Scientist: How can a minibinder grip exposed strand edges, where backbone groups need hydrogen-bond partners and greasy side chains lie among lysines? The target is a galectin from Mormyridae.

Target sequence: MALTVHNMSVKAGKDLKITGVPQINAEGFTINLGQGDENIALHFNVRFNQHGDRRTVVFNSKHAGSWSSEQREKSFPFKEGEEFKVYVSFNKSTFQIKMPGNTVSFPNRFGANKFMFIQVLGDVRIKGFKIS

Starting binder: MSILTVEFRLPNGALVTVTLRLPPDSAPDPYTITPNPRSRRRRRRRRRRRRITIRYRFASPRGRRRVRELEIEYDD

Here is the predicted structure of the unmutated complex.
Amino acid sequence: MALTVHNMSVKAGKDLKITGVPQINAEGFTINLGQGDENIALHFNVRFNQHGDRRTVVFNSKHAGSWSSEQREKSFPFKEGEEFKVYVSFNKSTFQIKMPGNTVSFPNRFGANKFMFIQVLGDVRIKGFKIS
Amino acid sequence: MSILTVEFRLPNGALVTVTLRLPPDSAPDPYTITPNPRSRRRRRRRRRRRRITIRYRFASPRGRRRVRELEIEYDD
Repeated sequence: MALTVHNMSVKAGKDLKITGVPQINAEGFTINLGQGDENIALHFNVRFNQHGDRRTVVFNSKHAGSWSSEQREKSFPFKEGEEFKVYVSFNKSTFQIKMPGNTVSFPNRFGANKFMFIQVLGDVRIKGFKIS
Repeated sequence: MSILTVEFRLPNGALVTVTLRLPPDSAPDPYTITPNPRSRRRRRRRRRRRRITIRYRFASPRGRRRVRELEIEYDD
């Protein structure tokens, strides 16, 4: 699946709720928040079995087409076929990513208070987005 | 690959574009905007909740088409 939303603003202090269901036999999926394909402030990659990783969550950012430093998490609260809810909020310094049973911080390397690009790629069905 | 594109305009004039890339034999269904129910209990509310429902037909691995929905909800 590839899902892209352009020109819907997500502002600092708002909460972006994403509801989805990983596919059976999923290798992985990605949720990106940023300004476009080459400028991703939050790259949120869920790897069931992908790129040599098993059950690993990886965060990164991409600026002007270049990837930055990865942040890897040991918790893996996702299950194939099971609906999840993820909540993303941020300020100019930090993203907060609330996953099932786990909350993670990731630096806002862009320092931006607004993003206009939401993208989902990979082996997941997205049921909805809620910005509140 | 089947591509579904949906556009809608926010009250501030911005044109939101939603693009789905789906497996072969998937097809679009009628696009639906579902207005929020009236919630006029508080006069100090300045925003309305809006909900966009995008329906599409997904071709399952067993060849049966299923209707699926993508909901987008936001304040404006």

Colleague: The binder pairs one strand with target residues 2 to 6 and another with 127 to 131. All structures and binding effects here are computed, with no experimental measurement behind them.

Scientist: What about p.Leu10Gln + p.Glu73Gln? Binder Leu10 grazes target Asn7 and Met8, while Glu73 pairs with the backbone of target Phe129 and Ile131 and rests against Lys130.

Colleague: The mutant scores about level with the start, which remains the working design. Both glutamines keep the old contacts, so the charge at 73 seems dispensable.

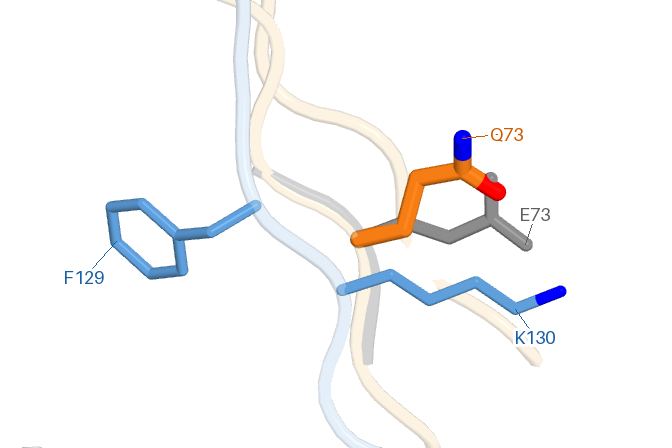
The p.Glu73Gln swap beside target Phe129 and Lys130, with the old side chain gray, the new one orange and target residues blue. Here and below, any dashes link polar atoms that lie close in one sampled model; the text follows the consensus of the predictions, so the two can differ.

Scientist: And p.Val16Ala + p.Tyr74Phe? Both original residues lean on target Met8.

Colleague: Predicted binding is worse. Phe74 still reaches that methionine, but Ala16 only brushes target His6 and Asn7. Lost nonpolar contact is a plausible cause, though the missing tyrosine hydroxyl could contribute.

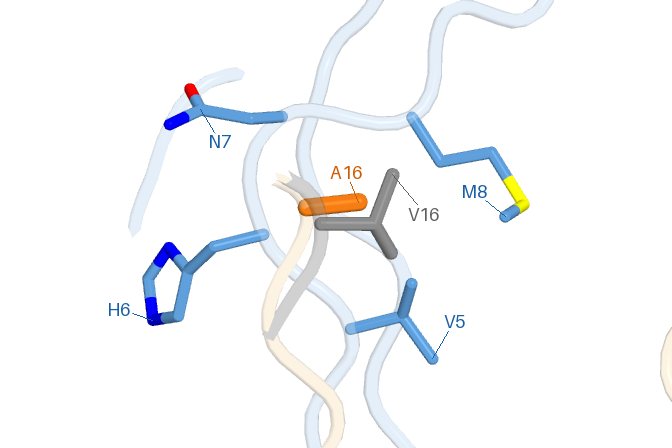
The p.Val16Ala swap with target Val5, His6, Asn7 and Met8.

Scientist: Binder Ile72 also touches target Met8, as Tyr74 does. What happens with p.Ile72Trp + p.Tyr74Ile?

Colleague: It scores far below the working design, and no reliable bound arrangement emerges. Tryptophan may be too bulky there, but the swaps aren't tested separately.

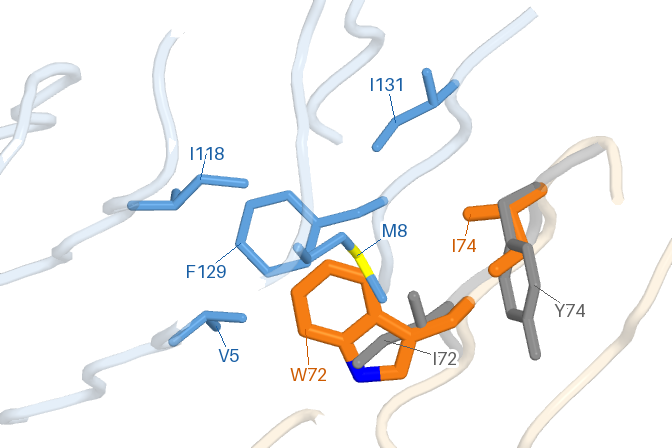
The p.Ile72Trp and p.Tyr74Ile swaps near target Val5, Met8, Phe129 and Ile131.

Scientist: Take p.Leu15Phe + p.Leu20Ala. Binder Leu15 makes a backbone hydrogen bond to target Asn7, and Leu20 sits against target Leu3.

Colleague: The score hardly moves, so neither is kept. The binder shifts: Phe15 pairs with target His6, Ala20 has no lasting contact, and binder Leu10 and Ala14 replace Phe8 and Val16 against target Met8. The new contacts may offset the losses.

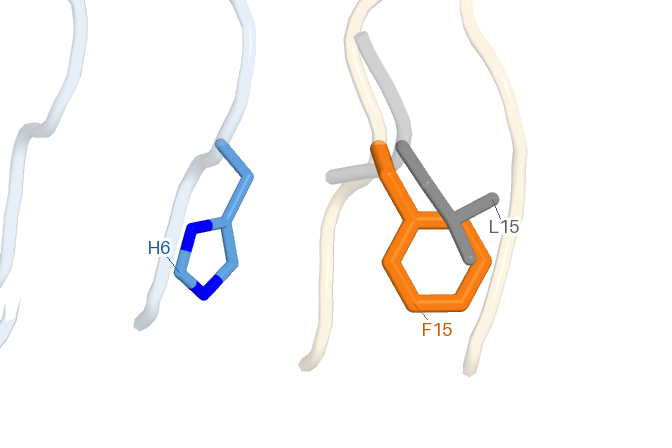
The p.Leu15Phe swap by target His6, with the old binder laid onto the new pose.

Scientist: How does p.Tyr56Ser + p.Ile72Leu fare? Binder Tyr56 just skims target Met1, and Ile72 meets target Met8.

Colleague: It is a much poorer predicted binder. Ser56 makes no consistent contact, Leu72 lies against target Phe129 instead, and binder Leu20 and Arg21 lose their packing on target Leu3 and Ala2. Side-chain shape at 72 may matter, or Tyr56 may support the binder's fold.

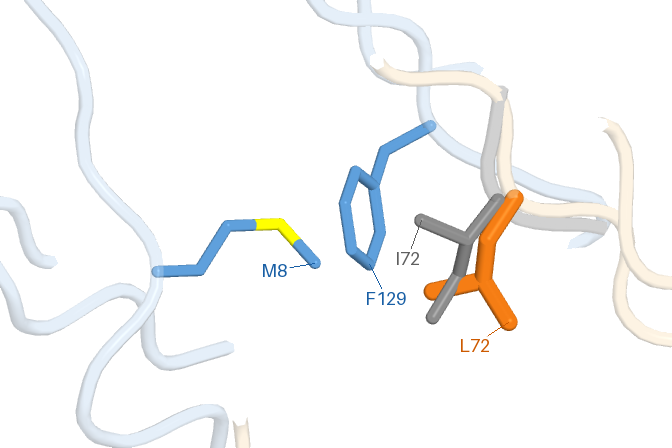
The p.Ile72Leu swap with target Met8 and Phe129.

Scientist: Consider p.Val16His + p.Thr17Ile. Binder Val16 contacts target Met8, and Thr17 pairs with the backbone of target His6.

Colleague: The modelled interaction gets far weaker, with no dependable pose. Isoleucine retains the backbone groups needed for pairing, so I suspect the larger, polar histidine beside the target's methionine.

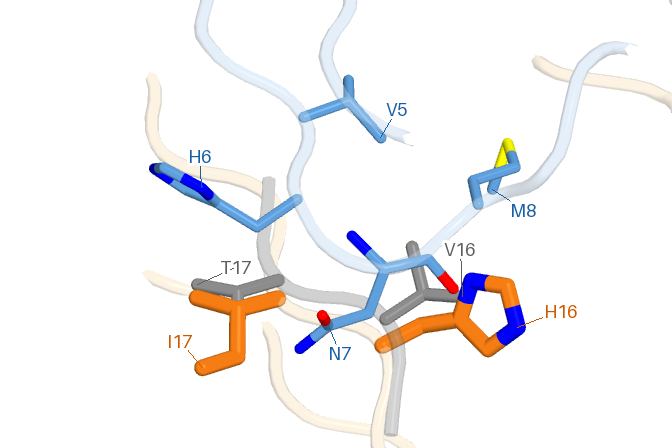
The p.Val16His and p.Thr17Ile swaps along target Val5 to Met8.

Scientist: What of p.Leu20Ala + p.Glu69Leu? Binder Leu20 covers target Leu3, while Glu69 lightly touches target Ile126 and Lys127.

Colleague: This mutant is inferior by the score. Leu69 stays peripheral, and Ala20 scarcely reaches target Ala2 and Leu3. Unlike the earlier Ala20 mutant, it gains no contacts that might compensate, although losing an acid near target Lys127 could also count.

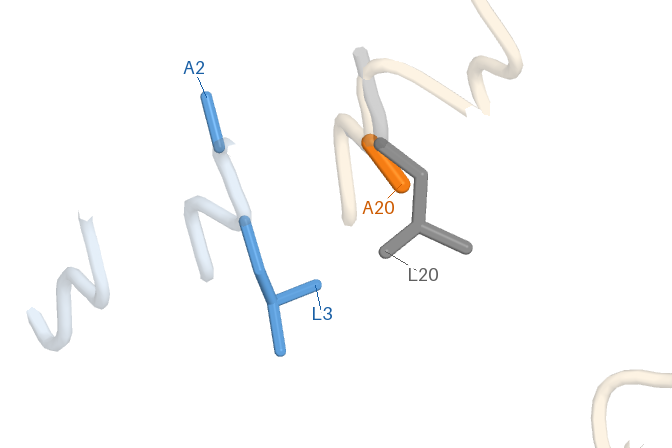
The p.Leu20Ala swap next to target Ala2 and Leu3.

Scientist: And p.Arg21Leu + p.Tyr56Asp? Binder Arg21 pairs with target Ala2 and rests on it; Tyr56 has its faint contact with target Met1.

Colleague: It is predicted to bind much worse, and its placement is uncertain. Both mutants lacking Tyr56 fare badly, hinting at a structural role, but each carries another swap.

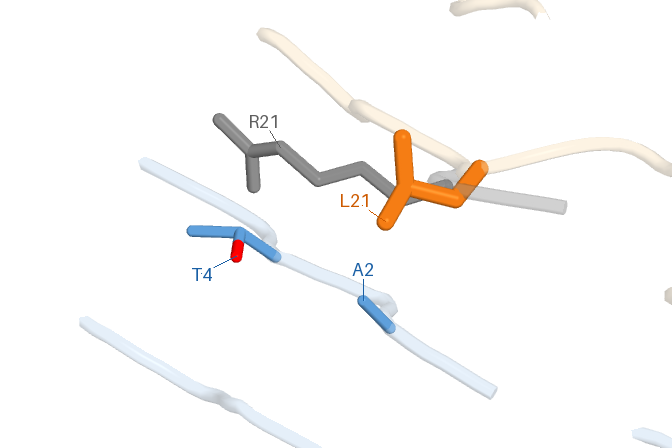
The p.Arg21Leu swap near target Ala2 and Thr4.

Scientist: Then p.Arg49Asn + p.Ile72Tyr? Binder Arg49 hydrogen-bonds to the backbone of target Ile131, close to the like-charged Lys130. Ile72 abuts target Met8.

Colleague: The score falls far below the working design's, without a trustworthy pose. Tryptophan, leucine and tyrosine at 72 all accompany large losses, suggesting a snug fit for isoleucine, though none is tested alone.

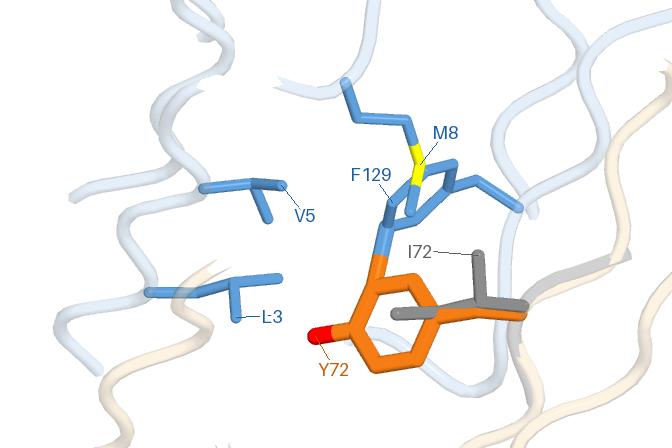
The p.Ile72Tyr swap among target Leu3, Val5, Met8 and Phe129.

Scientist: What does p.Ala14Val + p.Leu70Glu do? Binder Ala14 brushes target Asn7, and Leu70 nestles among target Leu3, Ile126 and Phe129.

Colleague: Predicted binding is far worse, and no convincing complex forms. A carboxylate in that greasy cluster would probably give up its water without gaining a charged partner.

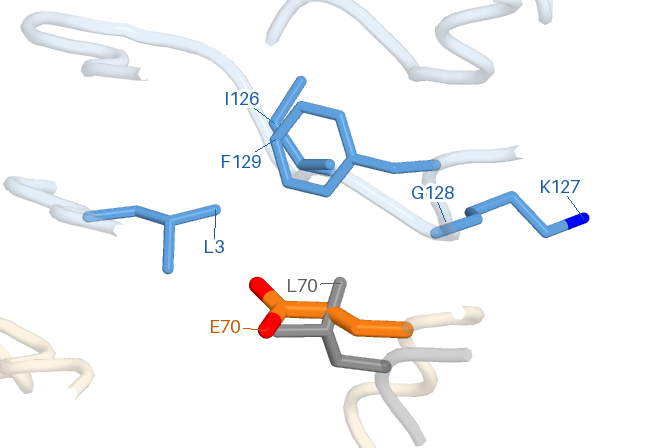
The p.Leu70Glu swap, laid onto the earlier design's pose, with target Leu3 and Ile126 to Phe129.

Scientist: Suppose it's p.Leu70Glu + p.Tyr74Met, changing that same leucine and the tyrosine against target Met8?

Colleague: Again the modelled interaction is much weaker, with no settled pose. The same result with different companion swaps points toward Glu70.

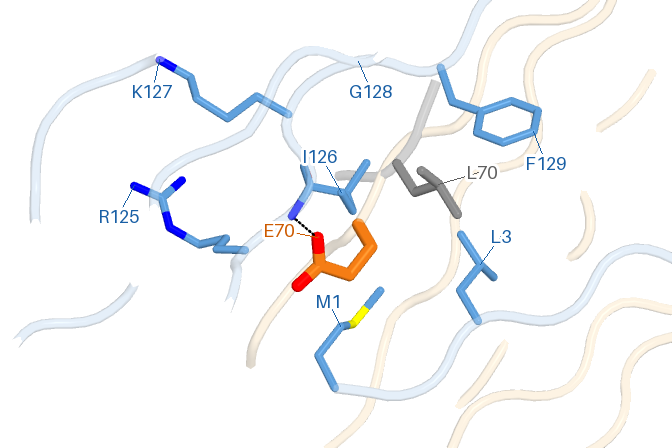
The p.Leu70Glu swap with target Met1, Leu3 and Arg125 to Phe129.

Scientist: How about p.Phe8Met + p.Thr17Val? Binder Phe8 touches target Met8, and Thr17 pairs with target His6.

Colleague: They score roughly the same as the working design and aren't retained. The binder's new methionine has no stable contact, and the strand slides: Val17 pairs with target Thr4, and binder Leu15 with target His6. This edge apparently accepts more than one alignment.

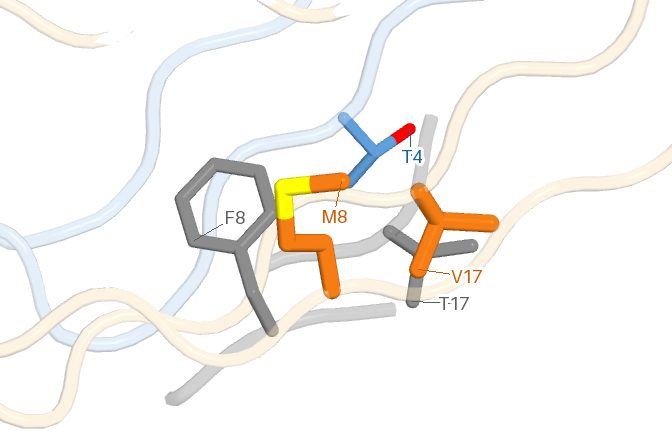
The p.Thr17Val and p.Phe8Met swaps with target Thr4, the old binder laid onto the new pose.

Scientist: And p.Arg49Pro + p.Glu73Val? Binder Arg49 bonds to target Ile131, while Glu73 pairs with that strand and leans on target Lys130.

Colleague: Predicted binding is essentially unchanged, so the start stays. Pro49 loses the contact, Val73 keeps the pairing and packing, and binder Asp75 gains backbone pairing with target Ile131. Position 73 seems to work mainly through its backbone.

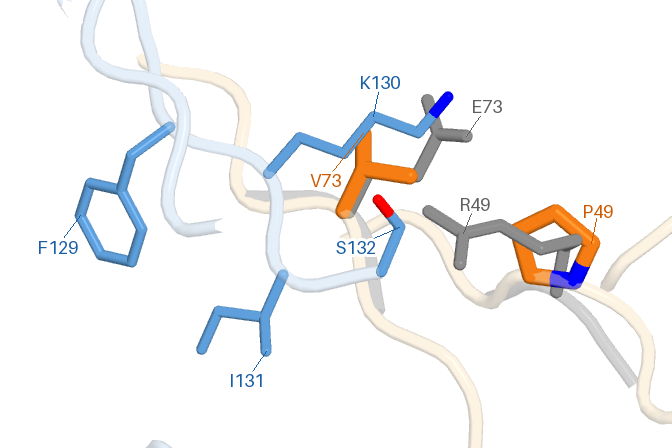
The p.Glu73Val and p.Arg49Pro swaps along target Phe129 to Ser132.

Scientist: What about p.Glu71Val + p.Tyr74Pro? Binder Glu71 pairs with the backbone of target Lys127 and Phe129, and Tyr74 lies against target Met8.

Colleague: This is a better predicted binder and becomes the working design. Both new residues keep those contacts. Binder Asp75 gains a salt bridge to target Lys14, binder Arg47 no longer crowds that lysine, and Leu20 reaches target Met1, though binder Phe8 leaves target Met8. Valine favors strands and proline may steady the loop carrying Asp75, but the credit can't be divided.

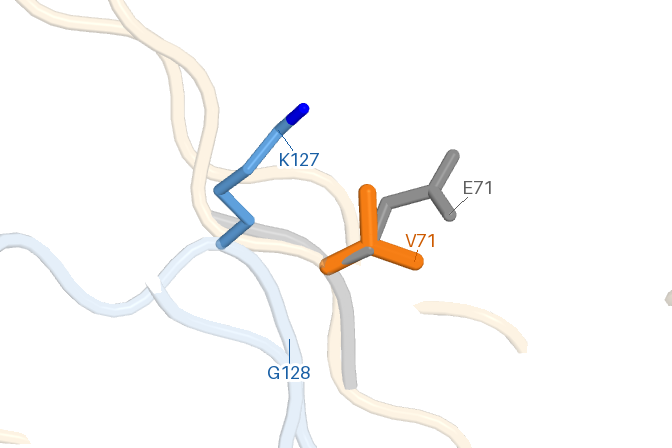
The p.Glu71Val swap beside target Lys127 and Gly128.

Scientist: On that background, what does p.Leu10Lys + p.Asp29Glu do? Neither original residue consistently touches the target.

Colleague: It scores above the working design, and both swaps carry forward. Lys10 lies against target Asn7 and hydrogen-bonds to its backbone and to target Ser9. Glu29 stays out of contact, so lysine's reach, longer than glutamine's, and its polar tip are the likelier explanation.

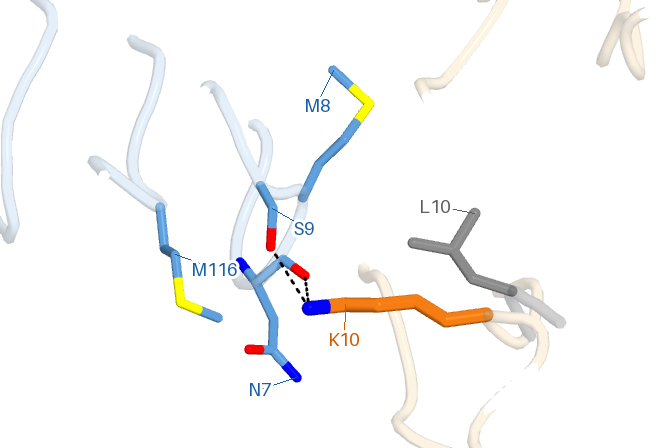
The p.Leu10Lys swap with target Asn7, Met8, Ser9 and Met116.

Scientist: And p.Leu20Glu + p.Arg44Gly? Binder Leu20 now covers target Met1 and Leu3, while Arg44, in a helix, has no regular target contact.

Colleague: The modelled interaction gets weaker, so both are dropped. Glu20 keeps target Leu3 but loses Met1, and binder Lys10 loses both hydrogen bonds. Charge probably suits this nonpolar patch poorly, and glycine may loosen the helix.

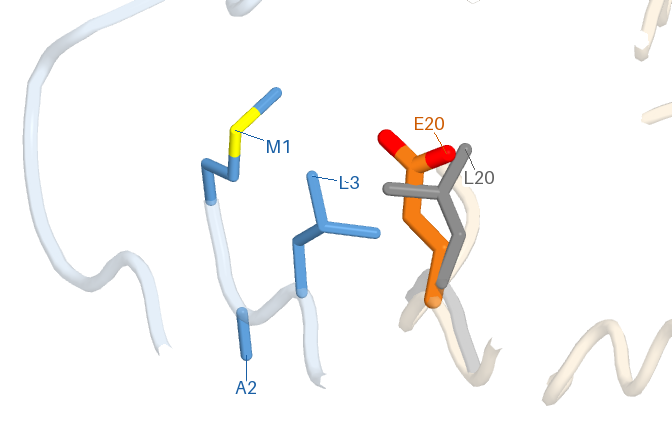
The p.Leu20Glu swap beside target Met1, Ala2 and Leu3.

Scientist: Which design comes out best?

Colleague: The one carrying p.Leu10Lys + p.Asp29Glu + p.Glu71Val + p.Tyr74Pro. It scores far above the start, with a confidently predicted interface.

Final binder: MSILTVEFRKPNGALVTVTLRLPPDSAPEPYTITPNPRSRRRRRRRRRRRRITIRYRFASPRGRRRVRELVIEPDD

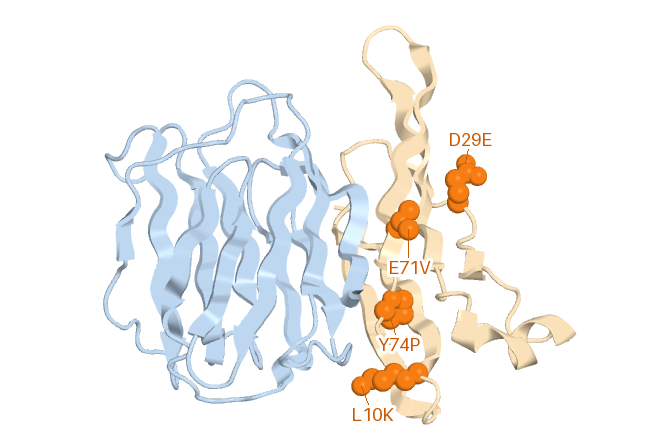
The whole final complex, with the target pale blue, the binder pale orange and side chains that differ from the start as orange spheres.

Scientist: So what does this target want?

Colleague: The predictions favor backbone pairing on both edges, through binder positions 17, 19 and 21 and through 71 and 73. They favor aliphatic side chains along those strands: binder Val16 and Ile72 against target Met8, Val18 against target Val5, and Leu20 and Leu70 around target Leu3. Val71 with Pro74 is favored as a pair. At the rim, they favor binder Lys10 reaching target Asn7 and Ser9, and binder Asp75 meeting target Lys14.

Position 73 appears tolerant. With the caution that swaps come in pairs, the predictions argue against acids at 20 or 70, alanine or histidine at 16, and replacing binder Ile72 or Tyr56.